Mutating a nanobody against a zinc-finger domain protein

The target was a transcription factor zinc-finger domain-containing protein.

Target sequence: MAELVEDYFADGWRERPLACPCGWEGDSRGMAMELHDAVTDYACPTCGNLLLIVSHPDLAQVRQAAAAGNAEAAGQLAIIEEALARFPPAD

Starting nanobody, numbered sequentially rather than by an antibody scheme: QVQLVESGGGLVQTGDSLRLSCAASGRTSSVNALGWFRQAPGKERELVAAIFWKDGRTYYADFAKGRFTISRDNAKNMLYLRMSSLKPEDTAVYYCAALVLSYNDGTIRLIEYWGQGTQVTVSS

This is the structural model for those sequences.
Amino acid sequence: MAELVEDYFADGWRERPLACPCGWEGDSRGMAMELHDAVTDYACPTCGNLLLIVSHPDLAQVRQAAAAGNAEAAGQLAIIEEALARFPPAD
Amino acid sequence: QVQLVESGGGLVQTGDSLRLSCAASGRTSSVNALGWFRQAPGKERELVAAIFWKDGRTYYADFAKGRFTISRDNAKNMLYLRMSSLKPEDTAVYYCAALVLSYNDGTIRLIEYWGQGTQVTVSS
């Protein structure tokens, strides 16, 4: 029942070892992934138990990570800024 | 609700060409951009190239300009990355990604759909 909650740019969550009560051990790269509007859920690939929740970043978080030198965030920001310039939100 | 499956990776030699493919399915009409990221050992994922869904314009990282070409086949729902003049530093796992901007209470969130990745290894 005690799942971990991480922000998308939090350091090291992809490699962090996780263990399921069913006996499965691994990290998020081997888990069953399900995307929702606010988060992505990572579940045990054996039994489906929810072990990790990762929050989607908002634009401020993307900007902060890019400014701190995160290469993924820098690329994401370039795409976001281009998309907003071409297809601005209605109103 | 977008599923992405990459293929086409492998072991090649310096100077070779390789084409990666990504099959996209699901609700692609909500996607703002499709793209390729890569992650070399010990490094963060980095953007390689992107193509904007609505107008088909492309964006390339500096290291990719002149060597890599992103394209898509609308009839087949496929995204491609043609890589030429490959170098050992291009060795990485290449991920197909779909980027969606979501609005929630005045906040813009980035939702990314990722494939499982395909390994490209370039030997010297």

All structures and outcomes here come from computational predictions of the interface, not from measurements.

The first design combined L101M, I108T and E112D in CDR3. L101 had touched target I80 and L84, I108 target L59 and L84, and E112 had hydrogen-bonded to target Y8 and Q76. The calculation strongly disfavored it, and the starting nanobody remained the reference. No reliable pose emerged, so the contacts could not explain why.

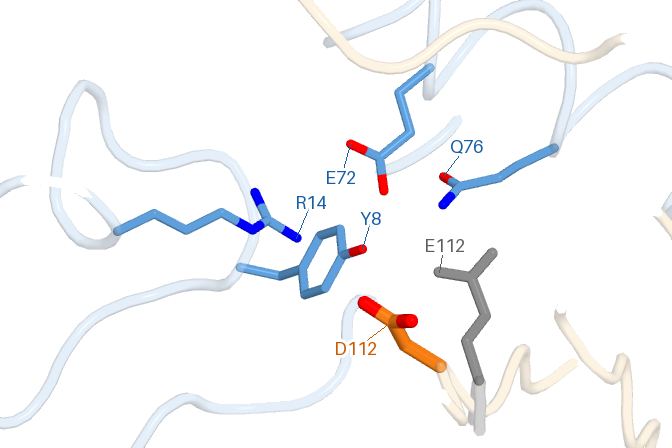
E112D, overlaid on the earlier design's pose, with target Y8, R14, E72 and Q76 (old side chain gray, new orange, target blue). The close-ups each come from a single predicted structure, whose polar contacts are dashed; some don't hold up in repeat predictions, and the text doesn't count them.

Next came K54R in CDR2, where lysine had rested against target F87, and N104K in CDR3, where asparagine had no lasting contact. The pair was computed to be favorable and became the reference. R54 kept the F87 contact, while K104 formed a salt bridge with target D37. That charge pairing may have helped, though neither mutation was tested alone.

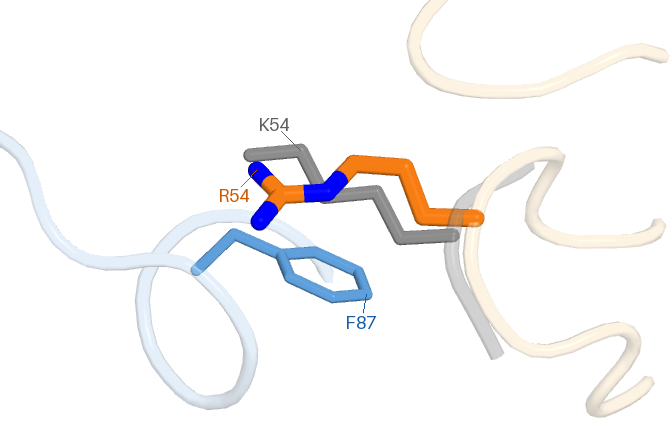
K54R beside target F87.

N32D, F52E and R54N followed. N32 in CDR1 had no steady partner, F52 in CDR2 covered target I79, E82 and A83, and R54 touched target F87. This design was computed to be strongly unfavorable. E52 gained a salt bridge to target R86 but gave up the ring's contacts, and N54 only grazed F87. One ion pair probably could not replace that nonpolar packing.

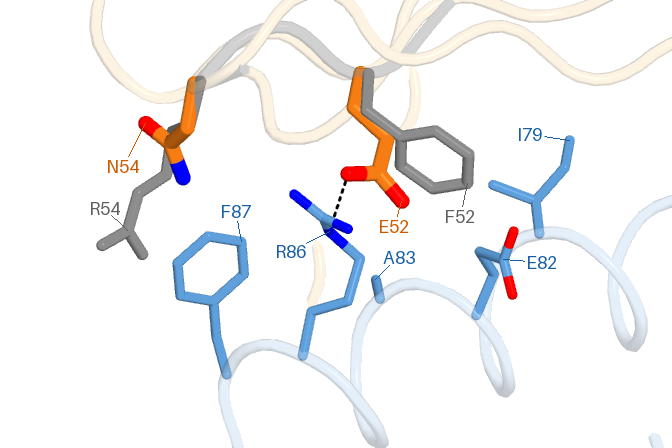
F52E and R54N with target I79, E82, A83, R86 and F87.

Another design carried R57D, L101M and Y113F. R57 in CDR2 had lain against the like-charged target R86, L101 against target I80 and L84, and Y113 in CDR3 against target L35. The calculation disfavored it, even though D57 formed a salt bridge with R86 and F113 also reached target M33. M101 traded L84 for target A83, possibly a poorer fit, but the cause was unclear.

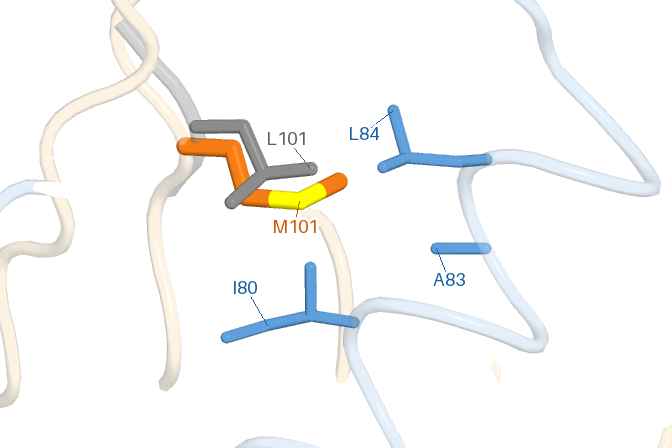
L101M with target I80, A83 and L84.

W53T, R57S and E112T came next. W53 in CDR2 had no stable contact, R57 sat by target R86, and E112 bonded to target Y8 and Q76 while lying near the acidic target E72. Favored by the calculation, this became the reference, with K54R and N104K retained. S57 hydrogen-bonded to R86, T112 kept the Q76 bond, and T53 made no steady contact. Relief of like-charge repulsion at both sites was a plausible reason, though the contributions were not separated.

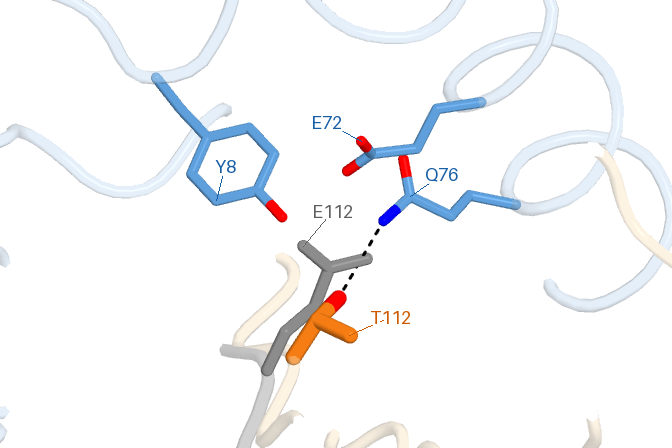
E112T with target Y8, E72 and Q76.

In CDR3, T107V replaced a residue that grazed target D58, and R109K one that lay along target H56, P57 and D58 and hydrogen-bonded to the H56 backbone. The result was computed to be neutral, and the reference stayed. V107 remained peripheral and K109 touched only D58, suggesting that the arginine's extra contacts were dispensable.

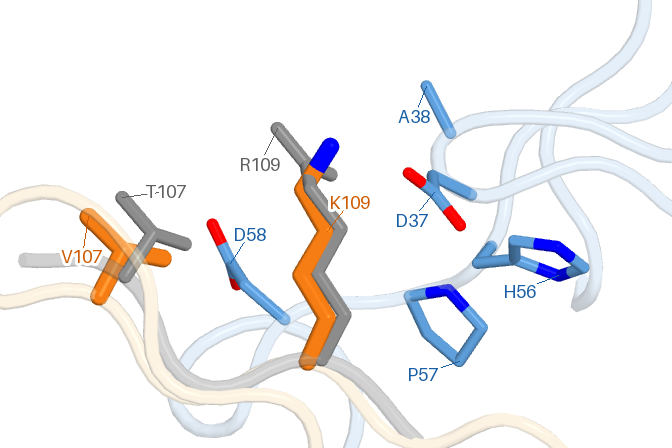
R109K and T107V near target D37, H56, P57 and D58.

A33Y in CDR1 was paired with L110M in CDR3. A33 had brushed target I79, while L110 touched target V62, Q76 and I80 and shared a backbone hydrogen bond with target P57. The design was computed to be unfavorable. Y33 reached target I79 and A83, and M110 added target D58 and L59 but left Q76. Nanobody F37 lost target G75 and I79, so the added bulk may have disturbed neighboring packing.

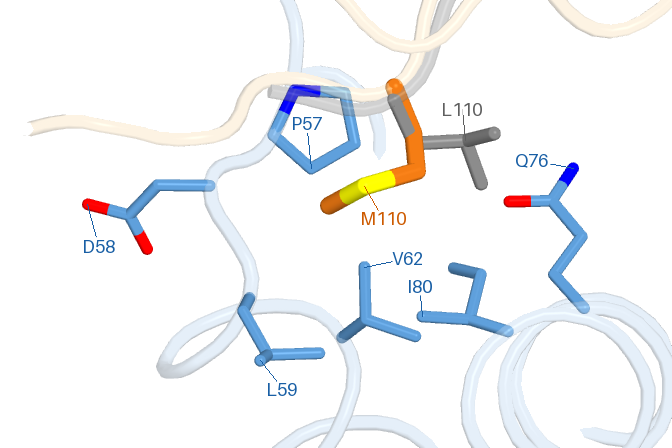
L110M with target P57, D58, L59, V62, Q76 and I80.

R109N and I111L altered the arginine lying along target H56 to D58 and a CDR3 isoleucine touching H56. The calculation disfavored the pair. N109 kept only D58, while L111 added target L35. Lysine had lost the same contacts without a penalty, so the missing positive charge near D58, or the reshaped residue 111, was a likelier cause.

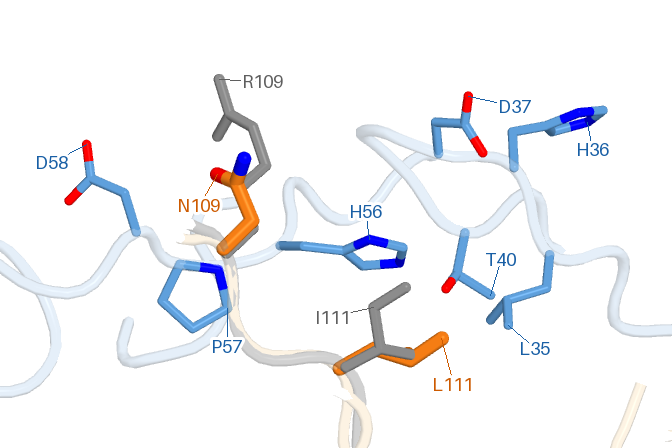
R109N and I111L near target L35, H56, P57 and D58.

F52L, D55S and S57N all fell in CDR2. F52 had contacted target I79, E82, A83 and F87, D55 had a salt bridge to target R86, and S57 a hydrogen bond to it. The calculation showed no clear preference, leaving the reference in place. L52 retained E82 and A83, S55 only skimmed R86 and F87, and N57 hydrogen-bonded to E82. Neither the ring nor the salt bridge appeared essential.

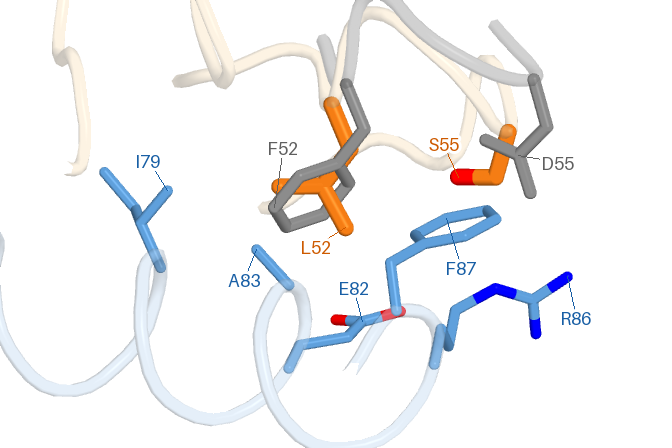
F52L and D55S with target I79, E82, A83, R86 and F87.

F52L was then combined with Y103G and T112R in CDR3. F52 had spanned target I79 to F87, Y103 touched target P89, and T112 bonded to target Q76. This was strongly disfavored by the calculation. L52 made the same contacts as in the previous design, pointing suspicion at the other mutations. G103 lost P89 and may have loosened the loop. R112 lay against target Y8, P57 and Q76 without the hydrogen bond, perhaps crowding nanobody W114, which lost its bond to Y8.

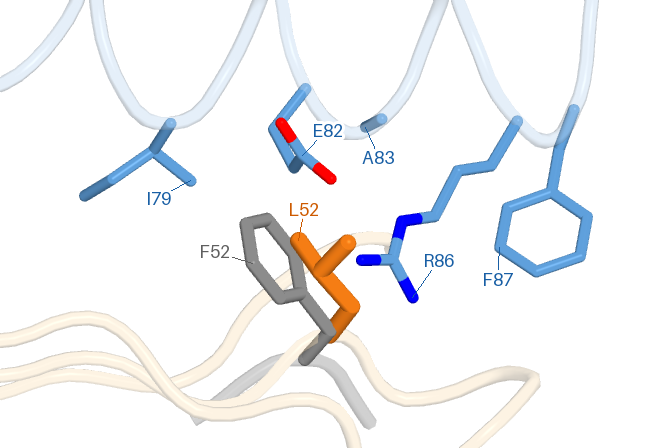
F52L with target I79, E82, A83, R86 and F87.

R54K and S57R restored the starting residues facing target F87 and R86, while L110K replaced the leucine against target V62, Q76 and I80. The combination was computed to be unfavorable. K54 still touched F87, but R57 brought back the like-charge pairing. K110 hydrogen-bonded to Q76, while nanobody T112 lost its own bond there. Repulsion at R86 and a charge in mostly nonpolar surroundings were both plausible costs.

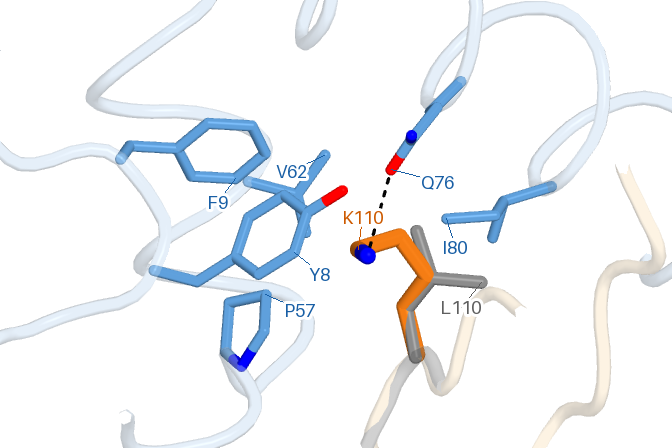
L110K with target Y8, F9, P57, V62, Q76 and I80.

T107S, L110T and Y113E changed residues that had, respectively, brushed target D58, touched target V62, Q76 and I80, and rested on target L35. The design was computed to be about neutral and was not kept. S107 had no steady partner, E113 stayed on L35, and T110 retained only its backbone bond to target P57. Position 110 apparently tolerated a smaller side chain.

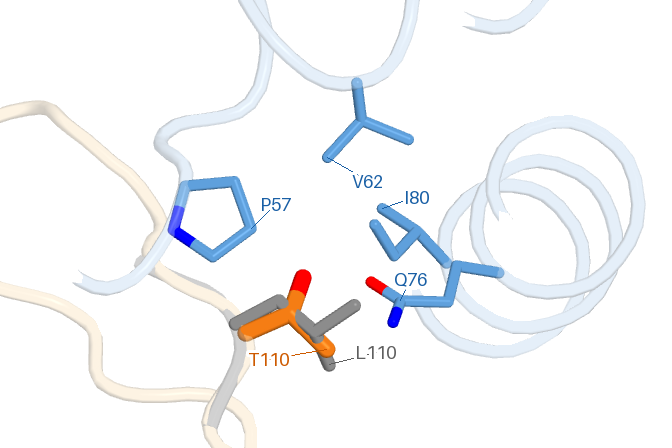
L110T with target P57, V62, Q76 and I80.

N32D returned alongside I108V and T112P. N32 had no regular contact, I108 met target L59 through both backbone and side chain, and T112 bonded to target Q76. The calculation disfavored this set. D32 remained unengaged and V108 preserved the L59 interactions, but P112 touched target Y8 instead of Q76, and nanobody L101 lost target I80 and L84. Proline, rigid and unable to donate a hydrogen bond, may have distorted CDR3.

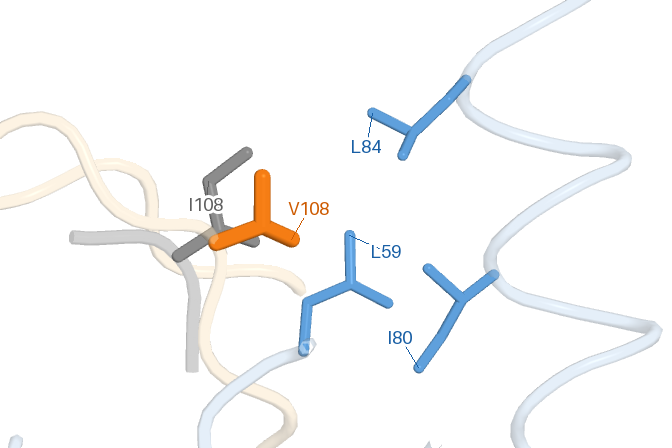
I108V with target L59, I80 and L84.

In F52H, R54S and S102P, the old residues had covered target I79, E82, A83 and F87, leaned on F87, and, from CDR3, grazed target D37. The outcome was computed to be strongly unfavorable. Without a trustworthy pose, lost CDR2 packing or a constrained CDR3 could only be guessed at as causes.

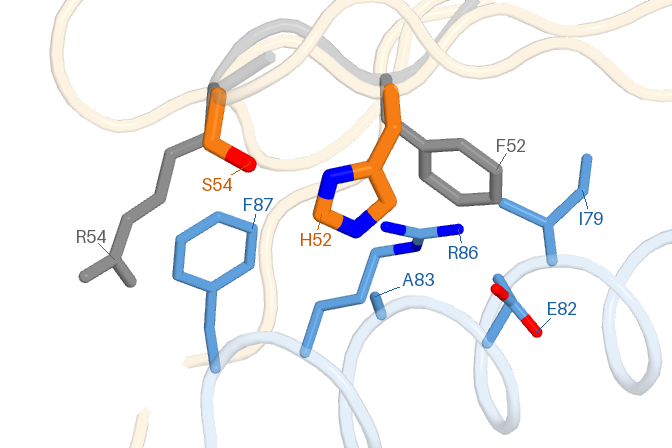
F52H and R54S with target I79, E82, A83, R86 and F87.

D55S, Y59W and L101I replaced the aspartate paired with target R86, a CDR2 tyrosine on target A78, and the leucine on target I80 and L84. The calculation rated this about level with the reference, which stayed. S55 touched target F87, W59 kept A78, and I101 kept I80. Nanobody Y103 picked up L84, perhaps compensating, and the R86 salt bridge again looked optional.

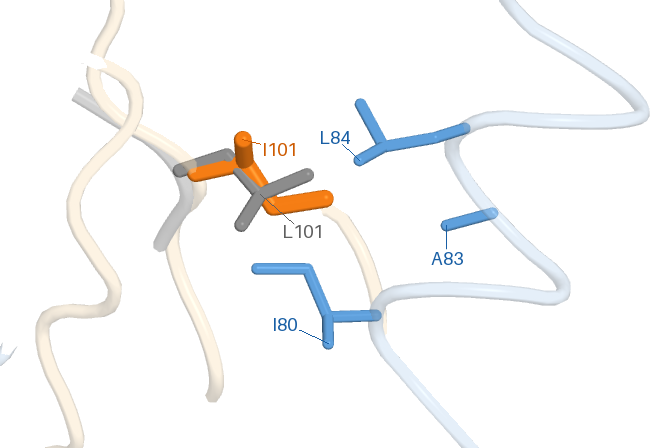
L101I with target I80, A83 and L84.

R54L and S102T changed the residues resting on target F87 and brushing target D37. They were computed to make little difference and were not adopted. L54 still met F87, suggesting that position 54 supplied packing more than charge. T102 had no steady contact, and nanobody K104 lost its salt bridge to D37 without evident cost, casting doubt on that bridge's importance.

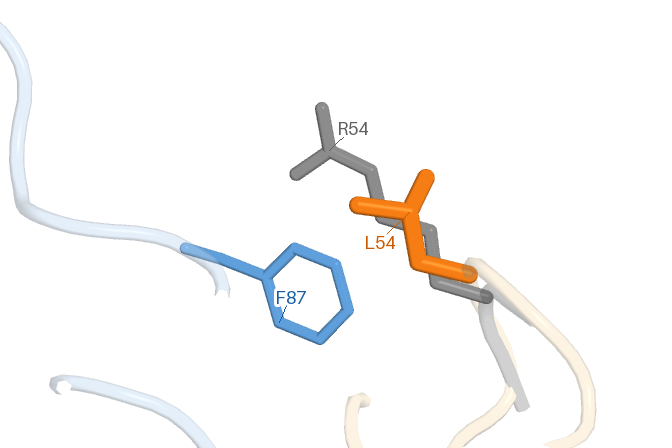
R54L beside target F87.

The best design overall carried W53T, K54R, R57S, N104K and E112T. The calculation strongly favored it over the start, although confidence in its predicted interface was only moderate.

Final sequence: QVQLVESGGGLVQTGDSLRLSCAASGRTSSVNALGWFRQAPGKERELVAAIFTRDGSTYYADFAKGRFTISRDNAKNMLYLRMSSLKPEDTAVYYCAALVLSYKDGTIRLITYWGQGTQVTVSS

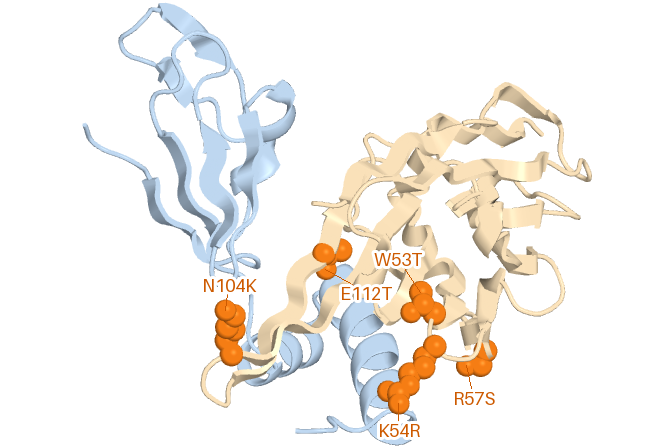
The final complex, with the target pale blue, the nanobody pale orange and the mutated side chains as orange spheres.

The predictions favored covering the target's helical surface from G75 to L84, and F87 beyond it, with nonpolar side chains. Nanobody F37, L47, A50, Y59 and L99 lined this surface, with phenylalanine or leucine at 52, leucine or isoleucine at 101, and arginine or leucine at 54. Nanobody 108 and 110 made backbone bonds to target L59 and P57, and E44 and R45 bonded to the backbone of target A71 and E72, although the framework was never varied.

The preferred polar residues were small and neutral: serine or asparagine at nanobody 57, near target R86, and threonine at 112, bonded to target Q76. Lysine at 104 and a basic residue at 109 suited target D37 and D58, but extra salt bridges did not guarantee a gain. The choices to avoid, all inferred from combined mutations, were like charges facing target R86 or E72, polar residues at nanobody 52, methionine at 101, glycine at 103, longer side chains at 110, and arginine or proline at 112.